# A minibinder against a helical face of an Fe2OG dioxygenase

The target is an Fe2OG dioxygenase domain-containing protein from Bdellovibrionales, possibly just one domain of it. Its binding site is mostly helical, with acidic and polar side chains set among hydrophobic ones.

Target sequence: MHKLFVTQVYQAKIKTDLKDLEQEIYQIQNADIEGKKWSSSHYPNGYTSYGSWDQLQQMSSTFANLEKRIDLHVHKFTQALGYDLPKKSLRMNSFWVNIMPAGALHTAHIHPHSVVSGTYYVSIPPRASAIKFEDPRLVSFMNSPLVKPKAAKELQRFFSLAPKAGDVVLFESWLKHEVPMNQSKQPRISVSFNYDWA

Starting binder, 88 residues: MTPSEVIGRNYIIIVDFLFRFFEENVDPEDLDKAKVRILAMGKEGDEYFFNLEVTVPERLVPEMKERLEEVMREYGITRVTLKIKDVN

The two are predicted to dock like this:
């Protein structure tokens, strides 16, 4: 059996001061009046700075140092993907916060105009929502039978991760994903980013 | 500009000054210890405020504050509060 067109998702741990990150994230939210207004319309029950303050690496040493750590993991991921990249050809071009209280969700989407996207998880309470990926060929399966629920996970049409605080998850920006409704009573806090050609 | 855009723009001016000040004035062996953290920022009435924690060699604090005040005047920034921590 030959395996073709394998989609890869990268996961690793980055040890940081999560309390410092969390404190600074809440200060960003408190000050981002327009971002909260934007979020009430575009991010049901949640907050994101995606449409307002999406350059976190410029805002503090805490975020700048996190960016440097993520850069190393993006390098590892692009090597594992077999990308033919000149040195320093990819850079983080957006970096934003997400706060998802109980009942918040983020619908399925992709990241246009980017090569690699990802999320670093700051506070993940018990039973917090996962990140769910969709097979990019889904629309082509038309008349195909269902996959057996107990079949190997790489054969399934959807794949869910349940990251922990301190995890970074990387994926190619064309990979469709969503964040299911947060069923925890405590907020799920993360920072997301895109890398693109420099 | 919206209030959040003013806060963001002015905050970045302050932090960019501080990072550049570190690069120009902090000895190389201490540079990784120089830090800026967000404590608070926002708008009270018609005035924007910015509270930061700055870790920097104590000997540099007077010059840093003087040059920051020059930047504040240039960009019309009126209210910056620094909580100073020594690198040692």
């Amino acid at each position: 059996m030959h395996k073709l067109f394998v989609t890869q998702v990268y996961q690793a741990k980055i040890k940081t001061d999560l309390k410092d990150l969390e404190q600074e994230i809440y200060q960003i939210q408190n000050a981002d009046i327009e971002g909260k207004k934007w979020s009430s319309s575009h991010y049901p029950n949640g907050y994101t700075s995606y449409g307002s303050w999406d350059q976190l690496q410029q805002m503090s040493s805490t975020f700048a140092n996190l960016e440097k750590r993520i850069d190393l993991h993006v390098h590892k991921f692009t090597q594992a993907l077999g990308y033919d990249l000149p040195k320093k050809s990819l850079r983080m071009n957006s970096f934003w916060v997400n706060i998802m209280p109980a009942g918040a969700l983020h619908t399925a989407h992709i990241h246009p105009h980017s090569v690699v996207s990802g999320t670093y998880y700051v506070s993940i309470p018990p039973r917090a929502s996962a990140i769910k990926f969709e097979d990019p060929r889904l629309v082509s399966f038309m008349n195909s039978p269902l996959v057996k629920p107990k079949a190997a996970k790489e054969l399934q049409r959807f794949f869910s991760l349940a990251p922990k605080a301190g995890d970074v998850v990387l994926f190619e920006s064309w990979l469709k994903h969503e964040v299911p409704m947060n069923q925890s009573k405590q907020p799920r806090i993360s920072v997301s980013f895109n890398y693109d050609w420099a | 500009m919206t209030p959040s855009e003013v806060i963001g723009r002015n905050y970045i001016i302050i932090v960019d000054f501080l990072f550049r000040f570190f690069e120009e004035n902090v000895d190389p062996e201490d540079l990784d210890k120089a830090k800026v953290r967000i404590l608070a920022m926002g708008k009270e009435g018609d005035e924007y405020f910015f509270n930061l924690e700055v870790t920097v060699p104590e000997r540099l604090v007077p010059e840093m504050k003087e040059r920051l005040e020059e930047v504040m005047r240039e960009y019309g920034i009126t209210r910056v509060t620094l909580k100073i921590k020594d690198v040692n």

The binder presents its first helix and first strand to this site. All structures and effects on binding here are computed, not measured. Each mutant is made from the reference, the best design at that point, and compared with it.

## The strand and its neighboring helix

The likely effect of F19Q, K35D, I38E and M41F together is much weaker predicted binding. No reliable complex emerges. Binder Ile38 had rested against target Glu24, Ile28, Met59 and Ser60, so glutamate there plausibly brings charge to a partly oily, already acidic surface, though any of the edits may contribute.

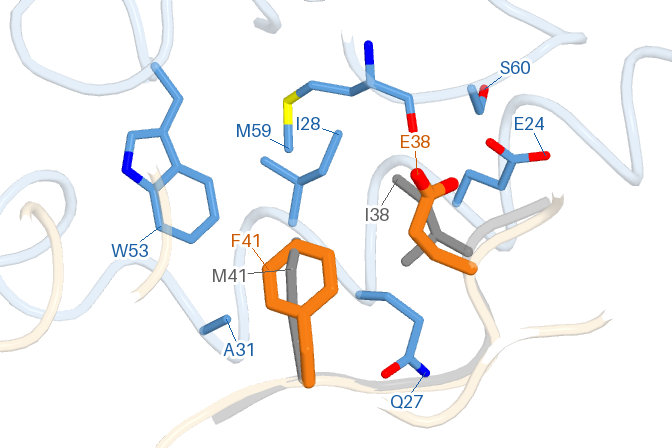
M41F and I38E overlaid on the earlier pose near target Glu24, Ile28 and Trp53, with old side chains gray, new ones orange and target residues blue. These views use one predicted model apiece and draw its polar contacts as dashes; only those that persist from model to model count as bonds in the text.

Relative to the reference, M41L is predicted to favor complex formation. Binder Met41 lay against target Ile28, Ala31 and Trp53. Leucine keeps Ile28, adds Gln27, and hydrogen-bonds through its backbone to Gln27 and Asn30. The shorter, branched side chain may let the strand settle closer. This mutant becomes the reference.

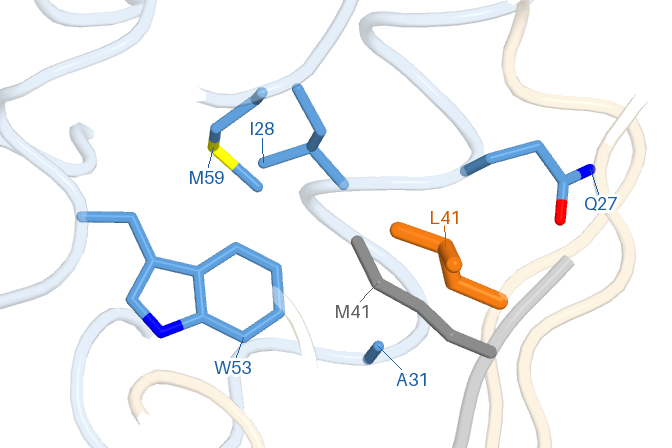
M41L with target Gln27, Ile28, Ala31 and Trp53.

For Y11W with L41T, the prediction is greatly weakened binding. On the binder's helix, tryptophan preserves tyrosine's contact with target Met59 and the hydrogen bond to its backbone. Threonine meets target Trp53 but gives up leucine's contacts, which makes it the more visible suspect.

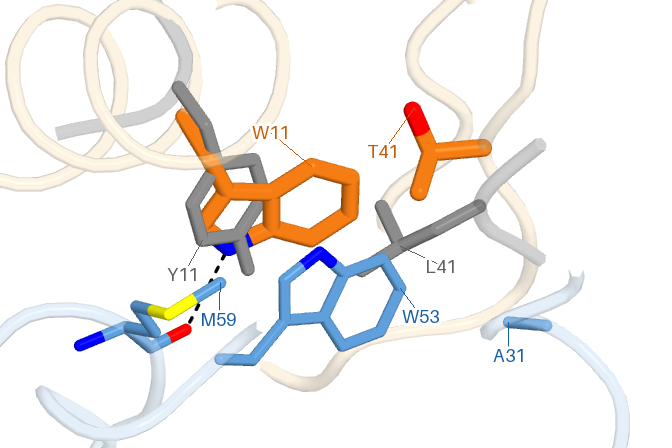
L41T and Y11W with target Ala31, Trp53 and Met59, the old binder overlaid on the new pose.

I12V with I38T seems, in the model, to hurt binding severely. Binder Val12 still meets target Gln58. Thr38 hydrogen-bonds to target Glu24 but loses Gln27, Ile28 and Ser60, suggesting that polar bonds cannot replace the larger hydrocarbon surface.

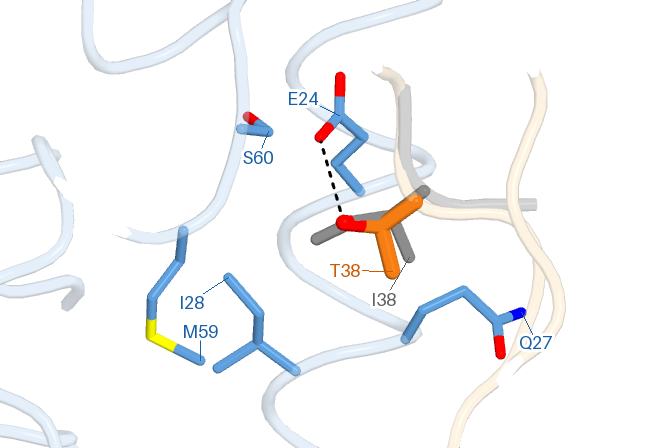
I38T with target Glu24, Gln27, Ile28 and Ser60.

Predicted binding after F19I, A40G, L41M and D86E is about the same. Binder Ile19 only grazes target Ser61, whereas phenylalanine lay against Ser60 and Ser61. Met41 trades leucine's contacts for target Ala31 and Trp53, while binder positions 40 and 86 remain marginal or out of contact.

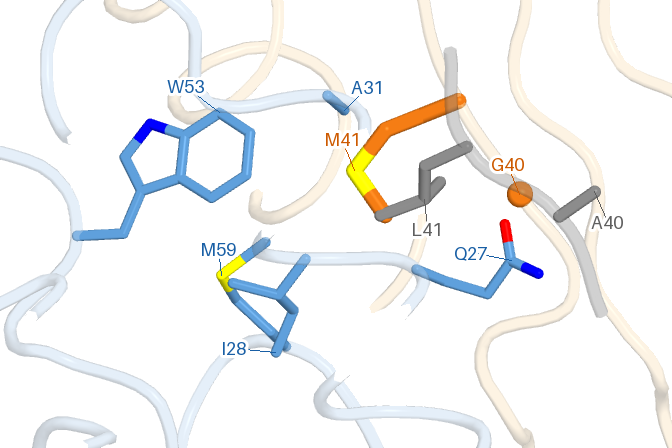
L41M and A40G with target Gln27, Ala31 and Trp53.

Versus the reference, the A40S and L41M mutant is predicted to bind about equally well. Binder Ser40, like alanine, only brushes target Gln27, and Met41 regains its original partners. These two ties suggest that leucine's advantage depends on context. Leu41 stays.

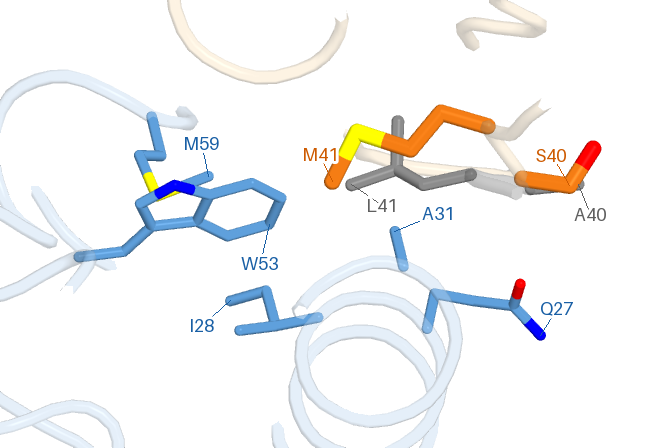
L41M and A40S with target Gln27, Ile28, Ala31 and Trp53.

## The surface around target Met59 and Ser61

The likely effect of V15F is far weaker modelled binding. Binder Val15 sits on the helix against target Met59, and this edit alone leaves no credible pose. An aromatic ring probably needs more room than the spot offers.

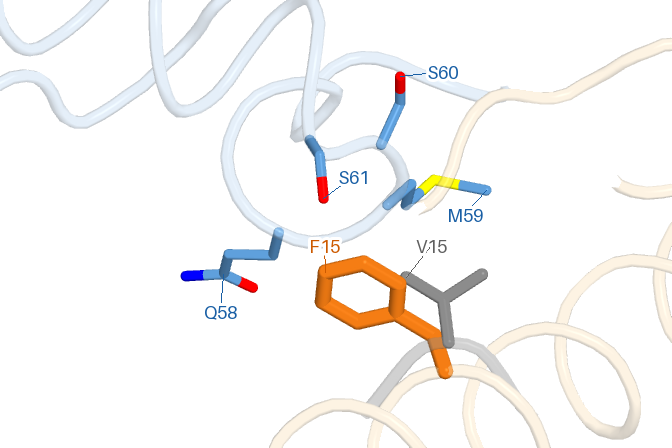
V15F with target Gln58, Met59 and Ser60.

Relative to the reference, Y11D, R37D, A40M and L41F are predicted to disfavor complex formation strongly. The model cannot place this binder with confidence. Binder Arg37 had formed salt bridges with target Asp20 and Glu24, which aspartate should repel. Asp11 also removes the ring that lay on target Met59, so the cause is not isolated.

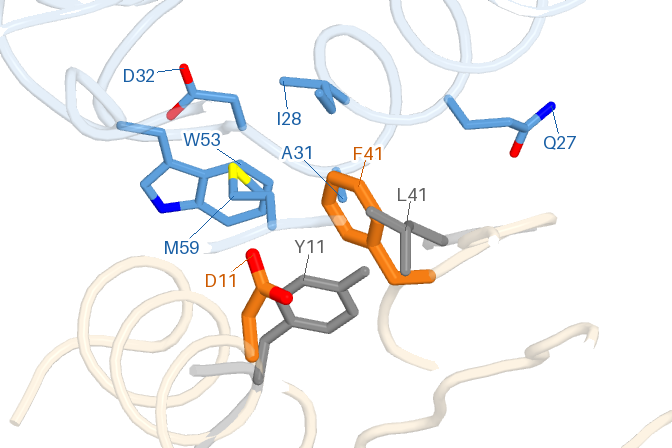
L41F and Y11D overlaid on the earlier pose near target Ile28, Trp53 and Met59.

For A34E with L41E, the computed verdict is much weaker binding. Again no dependable pose appears. The binder's loop residue Ala34 only skimmed target Ser61, whereas Leu41 lay against Gln27 and Ile28, where burying a carboxylate would probably be costly.

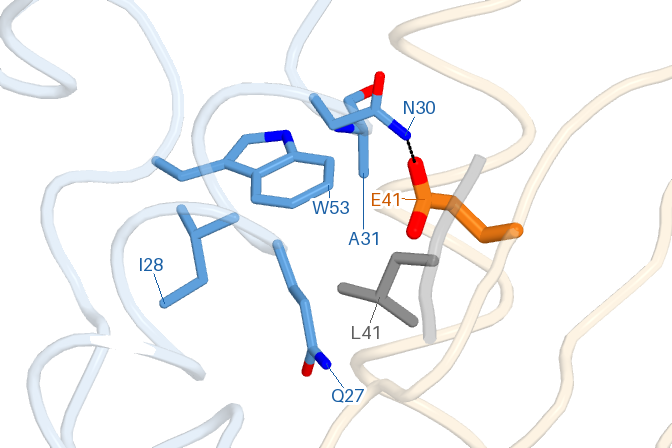
L41E with target Gln27, Ile28 and Asn30.

I12L, A34E, V36F and R37N together seem to hurt predicted binding badly. The pose shifts, although binder Phe36 retains valine's backbone bonds to target Ser61 and adds contact with Ser60. Leu12 loosens from target Gln58, and Glu34 finds no steady partner. Asn37 touches target Glu24 but forfeits both salt bridges, a plausible part of the loss.

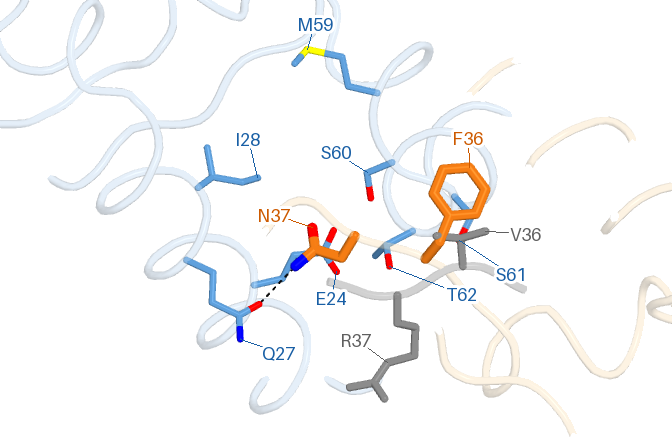
R37N and V36F with target Glu24, Ser60 and Ser61.

## The amino terminus and the strand's middle

Predicted binding after T2N, I38L, E66R and V87I is stronger. Binder Asn2 hydrogen-bonds to target Glu34, which threonine only grazed. Leu38 keeps target Glu24 and Gln27 but loses Ile28 and Ser60, and binder Arg66 and Ile87 make no lasting contact. Elsewhere, binder Arg37 gains a hydrogen bond to target Gln23. No single edit can be credited, and all four enter the reference.

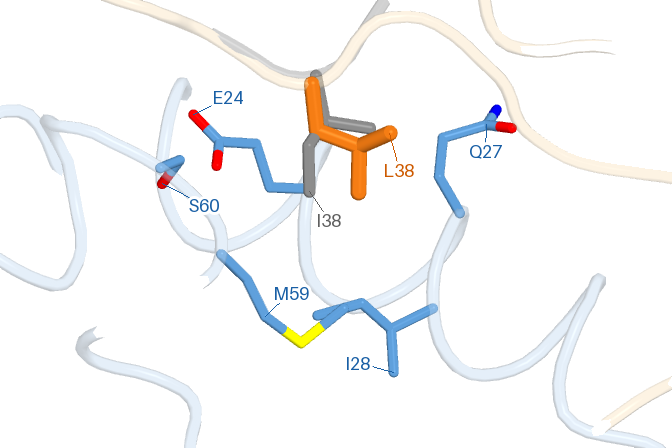
I38L with target Glu24, Gln27, Ile28 and Ser60.

Versus the reference, the N2T mutant is expected to be a roughly equal binder. Threonine rests against target Glu34 without the hydrogen bond, so that bond probably does not explain the preceding gain. Binder Asn2 stays.

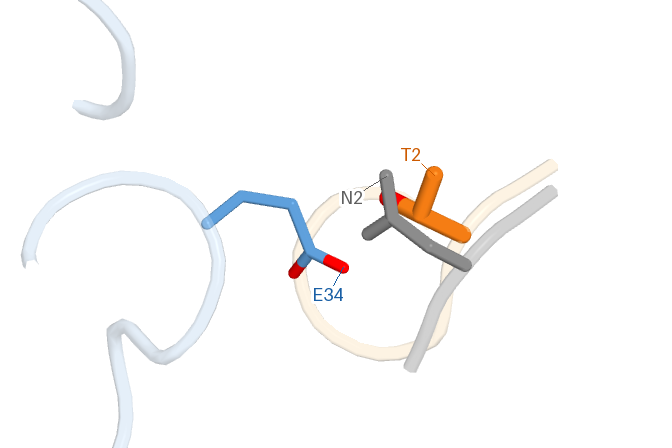
N2T with target Glu34.

The likely effect of Y11Q with L38I is stronger computed binding. Binder Gln11 both touches target Met59 and hydrogen-bonds to its backbone, so the aromatic ring appears dispensable. The restored Ile38 recovers target Ile28 and Ser60 and forms a backbone hydrogen bond to Glu24; its β-branched shape also suits a strand. The two contributions cannot be separated, and both edits are carried forward.

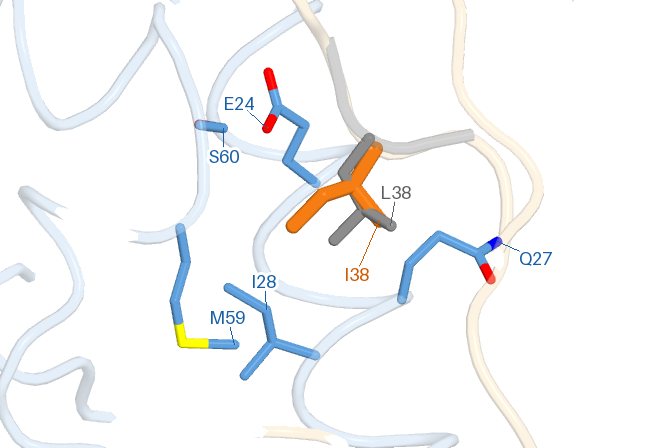
L38I with target Glu24, Ile28 and Ser60.

## Target Trp53 and the surrounding surface

Relative to the reference, I7M, G8A, L39W and L41W are predicted to disfavor complex formation sharply. Binder Met7 keeps isoleucine's contact with target Trp53, Ala8 and Trp39 touch the target only lightly, and Trp41 presses on target Ala31. The pose shifts, and binder Ser4 loses its bond to the backbone of target Ile33. Added bulk may be displacing the binder.

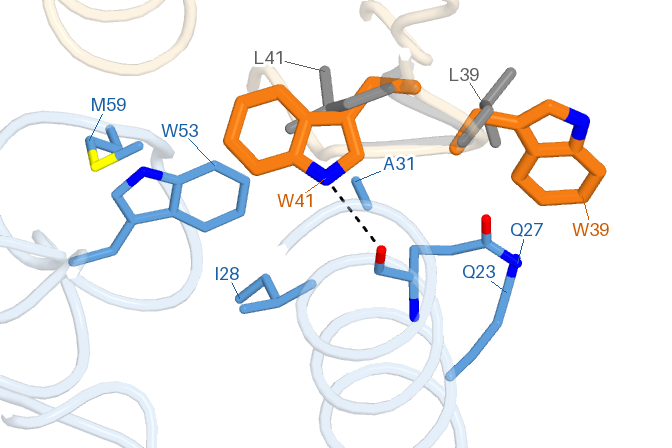
L41W and L39W with target Gln27, Ala31 and Trp53.

For S4K with I7L, the prediction is essentially unchanged binding. Binder Leu7 still meets target Trp53. Lys4 lies against target Glu34 but loses serine's hydrogen bonds to Asp32, Ile33, Glu34 and Trp53. The contacts do not explain why this costs so little, and neither edit is kept.

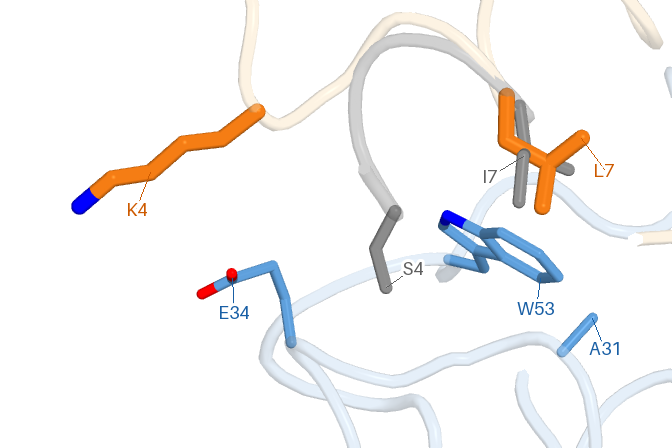
S4K and I7L with target Glu34 and Trp53, the old binder overlaid on the new pose.

I7L, R37E, I38W and L39F seem, by computation, to hurt binding greatly. No trustworthy pose results. Since I7L was just tolerated, suspicion falls on the strand: binder Glu37 would face target Asp20 and Glu24, and Trp38 may overfill the space beside target Ile28 and Ser60.

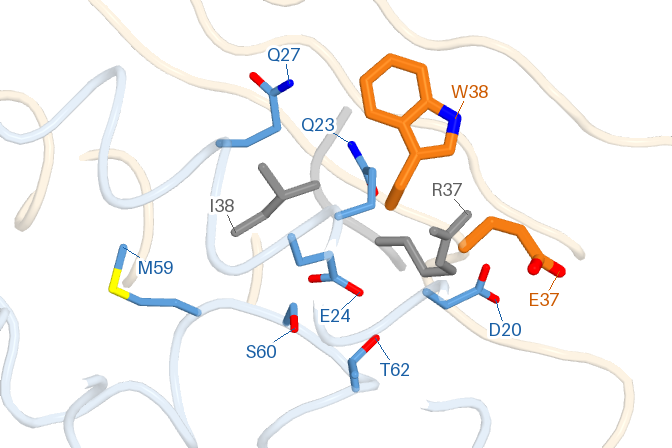
I38W and R37E overlaid on the earlier pose near target Asp20, Glu24 and Ser60.

Predicted binding after N2Y, I7W, V15S and G42K is much weaker. Binder Tyr2 leaves target Glu34, Trp7 only skims target Trp53, and Lys42 loses glycine's faint contact with target Ala31. Ser15 hydrogen-bonds to the backbone of target Met59 but loses valine's contacts with Gln58 and Ser60. Poorer hydrophobic packing along the helix is a reasonable explanation.

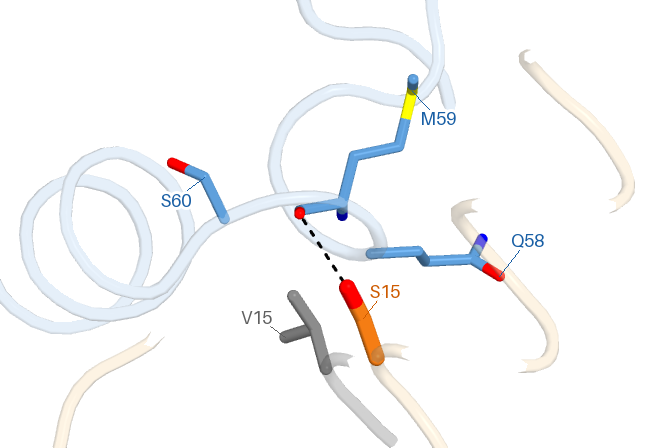
V15S with target Gln58, Met59 and Ser60.

## What the target asks of a binder

The best design carries T2N, Y11Q, M41L, E66R and V87I. It is predicted to bind far better than the start, with a confidently modelled interface.

Final sequence: MNPSEVIGRNQIIIVDFLFRFFEENVDPEDLDKAKVRILALGKEGDEYFFNLEVTVPERLVPEMKRRLEEVMREYGITRVTLKIKDIN

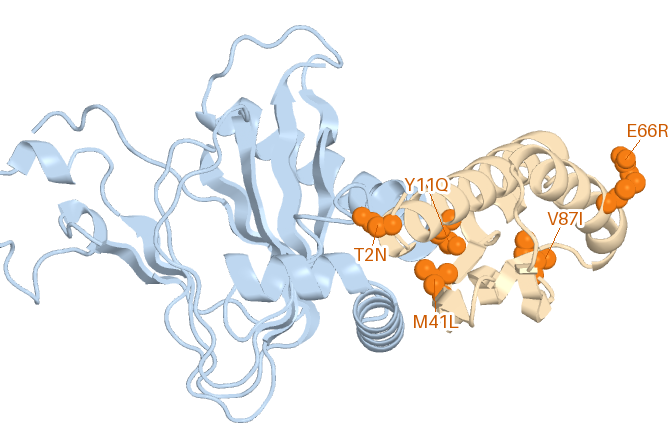
The final complex, with the target pale blue, the binder pale orange and side chains that differ from the start as orange spheres.

On the binder's strand, the predictions favor Arg37 opposite target Asp20 and Glu24, isoleucine or leucine at 38 by Glu24 and Ile28, and leucine or methionine at 41. The backbone of binder Val36 pairs with target Ser61.

On the helix, they favor isoleucine or leucine at 7 against target Trp53, and compact Val15 against Gln58, Met59 and Ser60. Position 11 suits a side chain that both touches target Met59 and donates a hydrogen bond to its backbone, as glutamine does. Binder positions 2, 4, 19 and 40 tolerate some variation.

The predictions argue against phenylalanine at binder position 15, which was tested alone. On the evidence of combined edits, they also discourage losing the positive charge at 37 and placing acidic, small polar or aromatic side chains at 38 or 41.